Antibody design against a Myxococcota ferritin

The target was ferritin from Myxococcota, or possibly one domain of it: MARDVIEVLNDLIQLDRDAIAAYDQAVEACERASVREPLARFRDDHARHVTDLSALVTSLGGAPAQTRDLKGKLIEGFTAITSFGDQSALLAMRGNEELTNRKYEAALNEALTVEARAVVERNRADEQRHLAWIKDALSRKVWEQAA

The starting antibody Fv, numbered sequentially along each chain: VH: EVKLHQSGAELVNPGASVKISCKAPGYTFTKSPMEWVKQRPGHGLEWIGEINPGSGDTNYNEKFKDKATFTADTSSNTAYMQLSSLTSDDSAVYYCAKDNIQYWGQGTTVTVSS VL: DIELTQSPSSMYASLGERVTITCKASQDIGGAINWFQQKPGKSPKTLIYHADQLMDGVPSRFSGSGSGQDYSLIISSLEFEDMGIYYCLQAAFYPITFGGGTKLELK

Structure prediction before any mutation:
């Protein structure tokens, strides 16, 4: 069954709005600038995704989602910061980016217009880059490294 | 390591209220939500809800929103859950937990007499 | 609500066996899953958090894996003290939900 393109794009907008909120918490809790600054840049990428997807929805005659999806809302505790700061932030954002990567992949399996597909693919590439960086930071245990 | 210490067992009459306390270490008390969990034989585990001790914000499982009330006292690093209008269905072991339910309290048994 | 289906509901295993317990979520939970053990009359003890992170003090024979909707707890070589009930929980979406448990008994 084909889903409506506007519905697919709005689901992604809500996903990116949830990610922004999660990244704001993670950035707040980071202890090292070498962790905080990349996560802040990833947060900004999610904000651009909301902007670009919203413009696309409007151009298609739809109303862009303005709020987070309360029913599918990620628990802020899932992204809540524990005693370790950097490790907890990275683990939480790994989970977030794994979810966003899979949701963007699923969206590309829908019947999208040429323009919508291009936007979604570009946003997905950011999500893949975010996840790769986070996984590398976790594997290297960057929160344990001395200066 | 987060060690959570709960108040002792309660034997209460139907229709009464009970208040369970959970004390956490000060260094972690406001850094994550306090979660509350109910365990009964045959019903598994059920999340009652959470309180963010720093902000006071609460989130209740819809099933328990008229049953449980959460408060927190940052001066004593203690969270509280009040259960009201008790019935036999409220007889259970109640746990507090922290950090997305990574650390568990020892449990508080509530027995509602018939 | 997210349903977590644990398999098996109970099992017998011999000392030294590799034990695998699974937890399937009704939707993608992004690795926001904990595994905990409960022995009779005792409070729960978390073994694994964030799908694959071992809690401090938990023996290295325990491990977790999985992504998306499908997760596993693995005991590489079963020991006598591992008897008890094992649960998964998800903390990705409200309300937090629990699996039905897996009772592990020694032969």
């Amino acid at each position: 069954m084909a889903r409506d393109v506007i519905e697919v794009l709005n689901d992604l907008i809500q996903l990116d709005r949830d990610a922004i909120a999660a990244y704001d918490q993670a950035v707040e809790a980071c202890e090292r600038a070498s962790v905080r600054e990349p996560l802040a840049r990833f947060r900004d990428d999610h904000a651009r995704h909301v902007t670009d997807l919203s413009a696309l929805v409007t151009s298609l005659g739809g109303a862009p989602a303005q709020t987070r999806d309360l029913k599918g809302k990620l628990i802020e505790g899932f992204t809540a910061i524990t005693s370790f700061g950097d490790q907890s932030a990275l683990l939480a954002m790994r989970g977030n980016e794994e979810l966003t990567n899979r949701k963007y992949e699923a969206a590309l399996n829908e019947a999208l217009t040429v323009e919508a597909r291009a936007v979604v693919e570009r946003n997905r590439a950011d999500e893949q880059r975010h996840l790769a960086w986070i996984k590398d930071a976790l594997s290297r245990k960057v929160w344990e490294q001395a200066a | 390591e987060v060690k959570l210490h709960q108040s002792g067992a309660e034997l209460v009459n139907p229709g009464a209220s009970v208040k369970i306390s959970c004390k956490a270490p000060g260094y972690t008390f406001t850094k994550s939500p306090m979660e509350w969990v109910k365990q009964r034989p045959g019903h598994g585990l059920e999340w009652i809800g959470e309180i963010n001790p720093g902000s006071g914000d609460t989130n209740y499982n819809e099933k328990f929103k008229d049953k449980a009330t959460f408060t927190a006292d940052t001066s004593s690093n203690t969270a509280y859950m009040q259960l009201s209008s008790l019935t036999s269905d409220d007889s259970a072991v109640y746990y507090c937990a922290k950090d997305n339910i990574q650390y568990w309290g020892q449990g508080t048994t509530v027995t509602v007499s018939s | 609500d997210i349903e977590l289906t644990q398999s098996p509901s109970s099992m017998y295993a011999s000392l030294g066996e590799r034990v695998t317990i699974t937890c399937k979520a009704s939707q993608d939970i992004g690795g926001a899953i904990n595994w905990f053990q409960q022995k009779p009359g005792k409070s729960p003890k978390t073994l694994i958090y964030h799908a694959d992170q071992l809690m401090d003090g938990v023996p290295s024979r325990f491990s977790g894996s999985g992504s998306g909707q499908d997760y596993s707890l693995i005991i590489s070589s079963l020991e006598f003290e591992d008897m008890g009930i094992y649960y998964c929980l998800q903390a990705a979406f409200y309300p937090i939900t629990f699996g039905g448990g897996t009772k592990l008994e020694l032969k």

All structures and binding effects here are computed predictions that only experiments could confirm.

1. The light-chain swap I96N, in CDR-L3, was predicted to destabilize the complex. The isoleucine had rested against target I75, whereas the asparagine formed a hydrogen bond with target K73. The antibody also shifted, bringing light-chain Y49 against target L91, while light-chain Y94 replaced its neighbor F93 against target K73. An exposed hydrogen bond competes with water, so it may have been poor compensation for a hydrophobic contact. The starting antibody remained the working design.

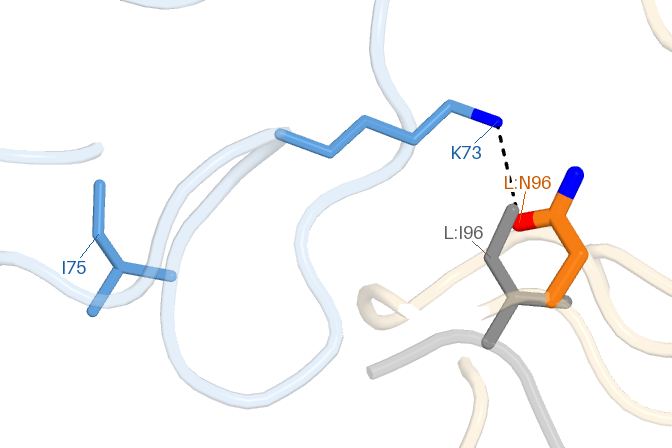
Light-chain I96N near target K73 and I75, with the old side chain in gray, the new one in orange and target residues in blue. In every panel, a dashed line is a polar contact in that particular model; the discussion ignores those that don't recur across predictions.

2. With light-chain D52N, in CDR-L2, computed binding went down sharply. The aspartate had formed a salt bridge with R94 on a target helix, and the asparagine variant could not be placed on the target with confidence. Asparagine is almost the same size and shape as aspartate but is neutral, which pointed to the negative charge as the feature that mattered. The swap was dropped.

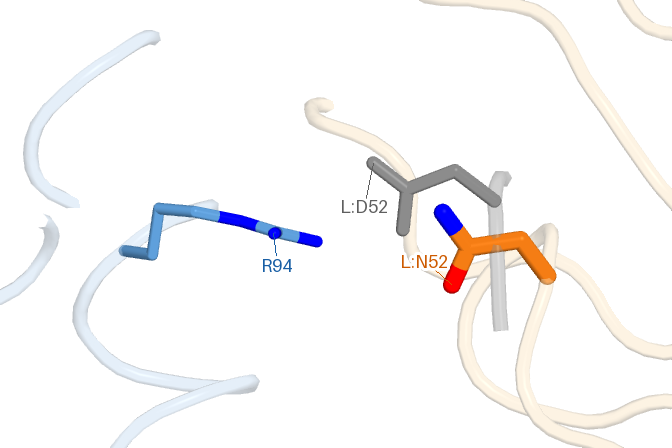
Light-chain D52N beside target R94.

3. Light-chain H50W, also in CDR-L2, was favored by the calculation. The histidine had lain against target L91 and made a hydrogen bond to target R94 involving the backbone. Tryptophan preserved both and also reached target F78 and A92, although the binding position moved and light-chain F93 lost touch with target K73. The larger ring probably covered more of this hydrophobic patch, where a target loop meets the helix. W50 entered the working design.

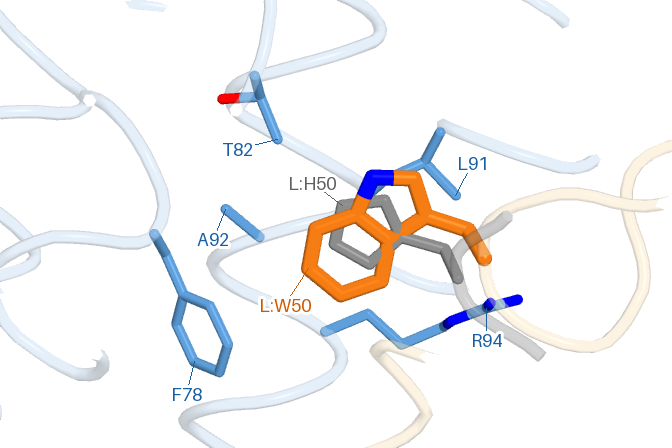
Light-chain H50W with target F78, T82, L91, A92 and R94.

4. Heavy-chain D99Q, combined with light-chain D28Y, G30I and F93D, left computed binding about the same. In CDR-L1, Y28 still leaned on target L99 but lacked the aspartate's salt bridge to target R102, while I30 settled against target G95, which the glycine had only grazed. In CDR-L3, D93 gave up the phenylalanine's contacts with target K71 and G72 and merely brushed G77. Heavy-chain position 99 moved from the fringe of target I81 and S83 to that of F84 as the antibody repositioned. Gains and losses may have canceled, but their shares could not be separated, and the set was not kept.

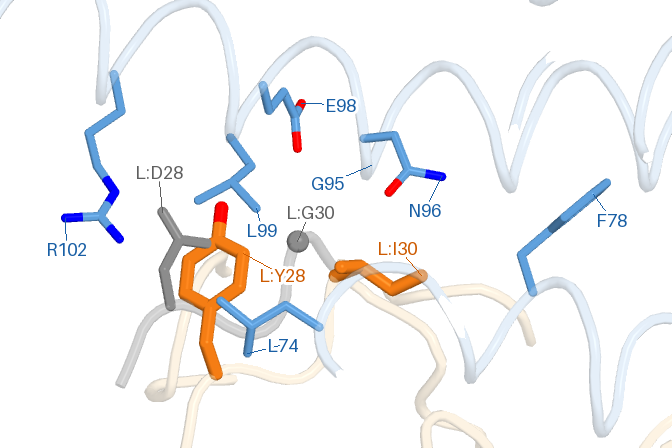
Light-chain D28Y and G30I with target L74, F78, G95, N96, E98, L99 and R102.

5. The calculation strongly disfavored light-chain D52I. The salt bridge to target R94 was again removed, and again no reliable binding arrangement emerged. With a polar and a hydrophobic replacement faring equally badly, the simplest reading was that pairing a negative charge with this arginine helped anchor the antibody. D52 stayed.

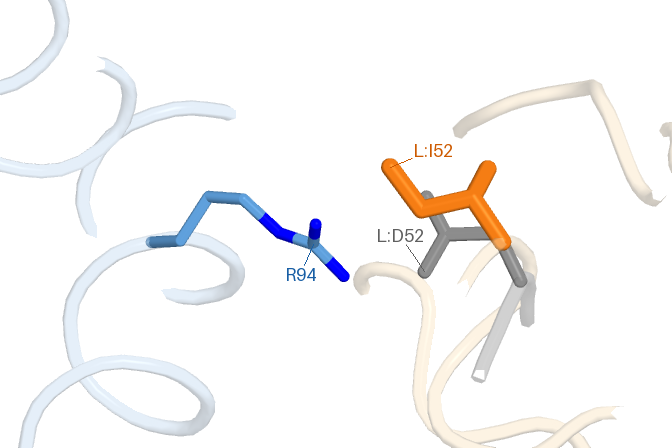
Light-chain D52I beside target R94.

6. Light-chain F93I made little difference to computed binding. The phenylalanine had rested on target K71 and G72, and after a shift in position the isoleucine contacted only G72. The aromatic ring therefore seemed dispensable in this arrangement, consistent with step 4, where it had also been removed with no net penalty. The working design retained F93.

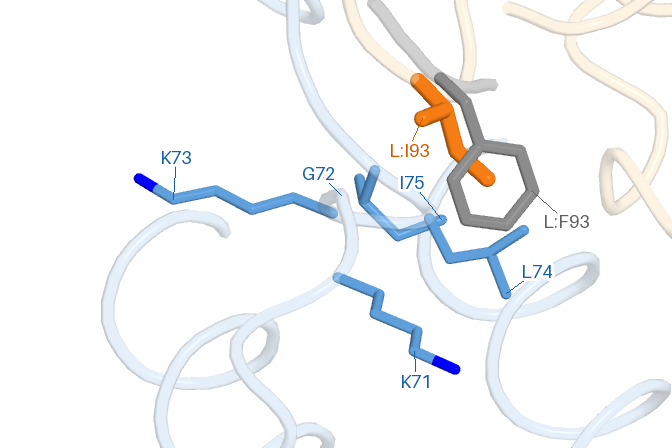
Light-chain F93I along the target stretch from K71 to I75.

7. Computed binding went down with light-chain A32I, in CDR-L1. The alanine had sat against target F78, but the isoleucine lost that contact and only skimmed target L74. The antibody moved, and light-chain D28 gained packing against target R102. The branched side chain may have fitted poorly in the space alanine had occupied, so that added hydrophobic bulk brought no closer fit. This swap was discarded.

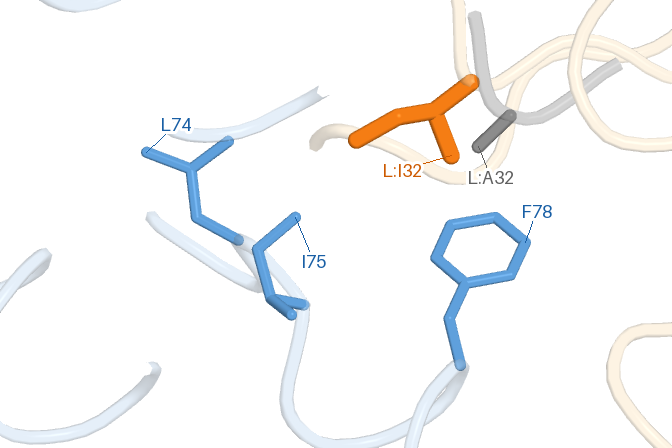
Light-chain A32I with target L74, I75 and F78.

8. The light-chain framework swap Y49D was predicted to leave the complex about as stable as before. The tyrosine had been only loosely in touch with target Q87 and L91, and the aspartate made no lasting contact in the shifted complex. Position 49 apparently contributed little here, and a new negative charge without a partner offered no evident benefit. The tyrosine was kept.

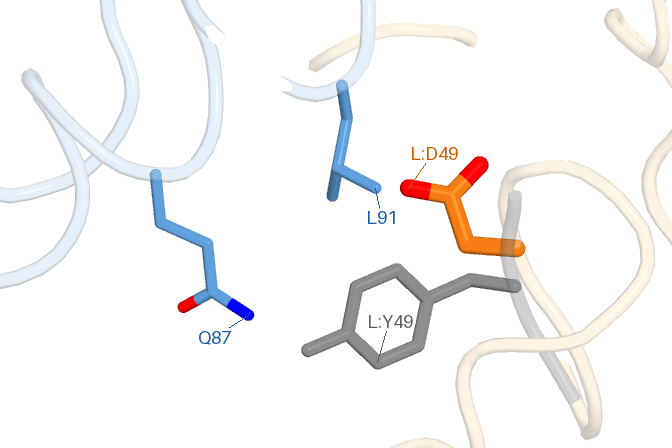
Light-chain Y49D near target Q87 and L91.

9. Heavy-chain D99Q, in CDR-H3, was predicted to stabilize the complex when made alone. The aspartate had just grazed target I81 and S83, whereas the glutamine packed against T82 in the same loop. Glutamine is longer and uncharged, so it plausibly reached the loop more easily and cost less to shield from water. Its benefit had not shown among the accompanying swaps of step 4. Q99 joined light-chain W50 in the working design.

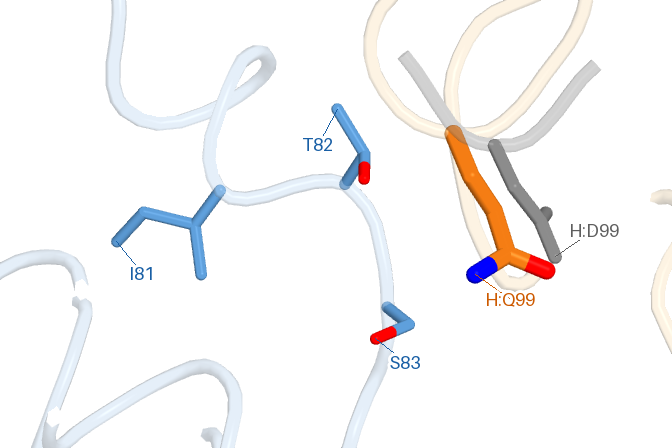
Heavy-chain D99Q with target I81, T82 and S83.

10. Light-chain A32F was disfavored by the calculation. In the updated working design the alanine had no persistent target contact, while the phenylalanine pressed against target L74, I75 and G95 and the antibody changed position. Those added contacts did not explain the decline. One possibility was that making room for the ring disturbed the fit elsewhere in this particular design. The swap was not adopted.

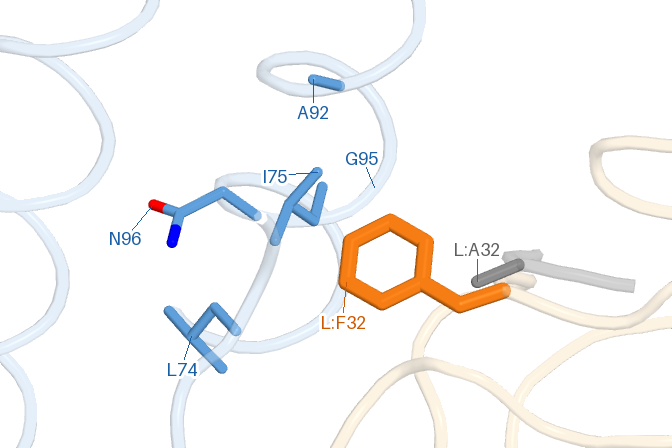
Light-chain A32F with target L74, I75, A92, G95 and N96.

11. Heavy-chain K31E and S32V, together with light-chain A32K and Y94D, were predicted to destabilize the complex severely. Beforehand, heavy-chain K31 and S32 in CDR-H1 had lain against target F84 and T82, light-chain Y94 had rested on target G77, and light-chain A32 had lacked a steady partner. The variant gave no trustworthy model of the complex. Altering several contacts while placing new charges near a largely uncharged stretch of loop may have been too disruptive, though no single swap could be blamed. All four were left behind.

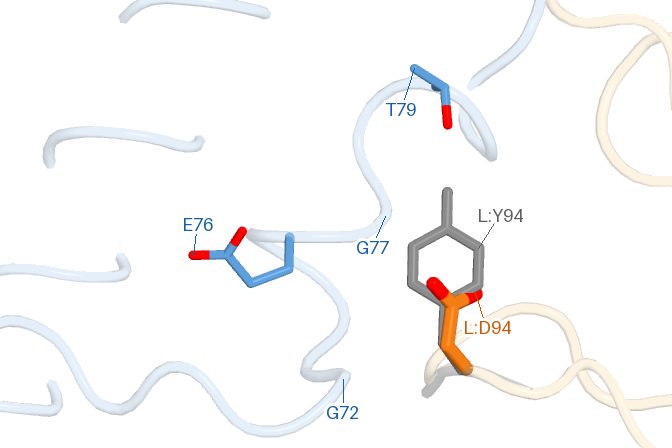
Light-chain Y94D with target G72, E76, G77 and T79, shown with the variant laid onto the earlier design's pose.

12. With the light-chain swaps A32F, Y49S, W50H and A92G made together, computed binding went up. The antibody resettled, and F32 now packed against target F78, A92 and G95. S49 gave up the tyrosine's latest contacts, a hydrogen bond to target Q87 and packing on L91. The restored H50 let go of target A92 but held its contact with L91 and its backbone hydrogen bond to R94. In CDR-L3, where the alanine had only brushed target L74, G92 hydrogen-bonded to target T79, including backbone to backbone, and neighboring F93 gained contact with target L99. Glycine's flexibility may have let the loops approach each other, and smaller residues at 49 and 50 may have allowed F32 a better position than in step 10. No swap could be credited alone, and all four passed into the working design.

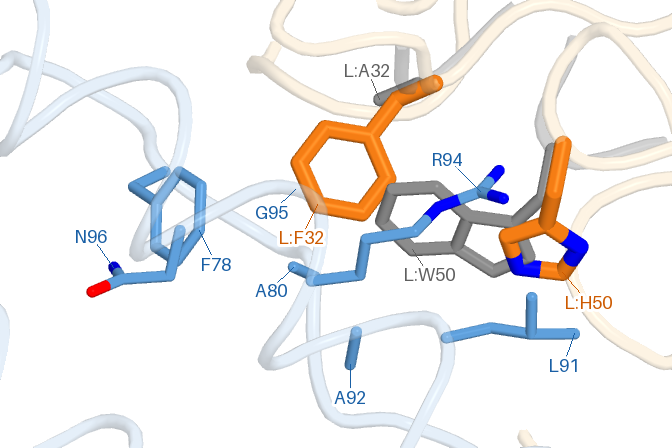
Light-chain W50H and A32F with target F78, A80, L91, A92, R94, G95 and N96.

13. The calculation was essentially indifferent to heavy-chain N100T, in CDR-H3. The asparagine had made no consistent contact, and the threonine only just reached target I81. Exchanging small polar residues at the edge of the interface probably changed too little to matter, and N100 remained.

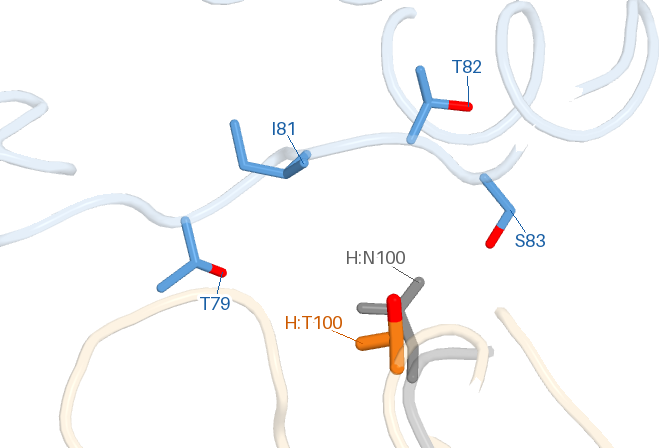
Heavy-chain N100T near target T79, I81, T82 and S83.

14. Heavy-chain I101P, along with light-chain I29F, S49Y and G92A, sent computed binding down. Heavy-chain position 101 had no stable target contact in either form, and light-chain position 29 only skimmed target L99 before and after. Light-chain Y49 regained target L91, but the alanine at light-chain 92 lost the hydrogen bonds to target T79 and returned to grazing L74. As the antibody shifted, light-chain F32 also came away from target F78. These losses were a plausible cause, although the proline or the larger residue at 29 could also have distorted their loops. The working design was left unchanged.

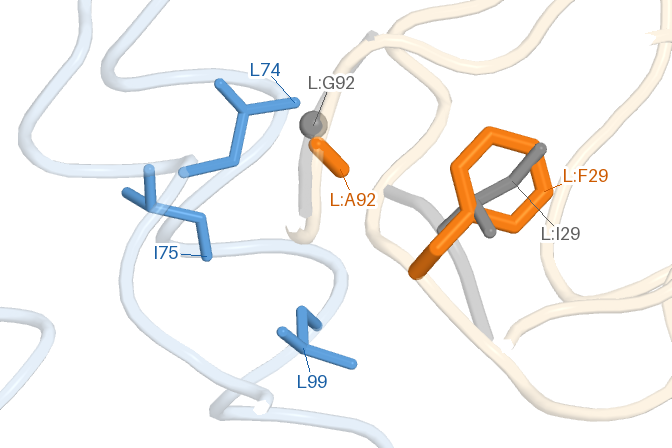
Light-chain G92A and I29F with target L74, I75 and L99, shown with the old binder laid onto the new pose.

The best design overall came from step 12 and carried heavy-chain D99Q with light-chain A32F, Y49S and A92G. Its computed binding was far better than that of the starting antibody, and its interface was modelled with confidence.

Final sequence: VH: EVKLHQSGAELVNPGASVKISCKAPGYTFTKSPMEWVKQRPGHGLEWIGEINPGSGDTNYNEKFKDKATFTADTSSNTAYMQLSSLTSDDSAVYYCAKQNIQYWGQGTTVTVSS VL: DIELTQSPSSMYASLGERVTITCKASQDIGGFINWFQQKPGKSPKTLISHADQLMDGVPSRFSGSGSGQDYSLIISSLEFEDMGIYYCLQAGFYPITFGGGTKLELK

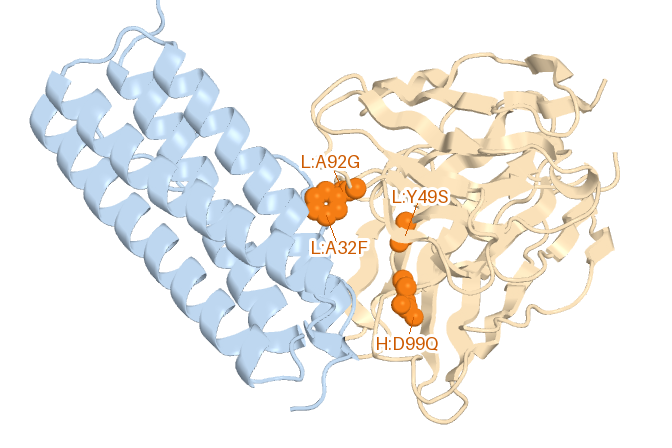
The whole final complex, with the target in pale blue, the antibody in pale orange and side chains that differ from the start as orange spheres.

Against this ferritin, the predictions favored an antibody that engaged both a helix and the adjacent loop. On the helix, the clearest requirement was a negative charge at light-chain 52, opposite target R94. Light-chain D28 formed another salt bridge, with target R102, though it was never changed alone. Light-chain H50 and Q53 covered target L91, and an aromatic ring suited position 50: tryptophan was favored beside a small residue at 32, while histidine accompanied F32 in the best design.

Along the target loop, the favored arrangement relied on backbone hydrogen bonds, from light-chain A91 and G92 to target T79, light-chain Y94 to target G77, and heavy-chain K31 to target F84. Light-chain F32 and F93 added hydrophobic packing around target F78, while heavy-chain S32 and P33 lay against target S83 and T82. At heavy-chain 99, neutral glutamine was preferred to aspartate.

The predictions argued against removing the charge at light-chain 52, replacing light-chain I96 with asparagine, or adding several charges near the target loop at once. They also disfavored enlarging light-chain 32 on its own. Phenylalanine there was part of a gain only alongside light-chain S49, H50 and G92, so those residues are best treated as a set.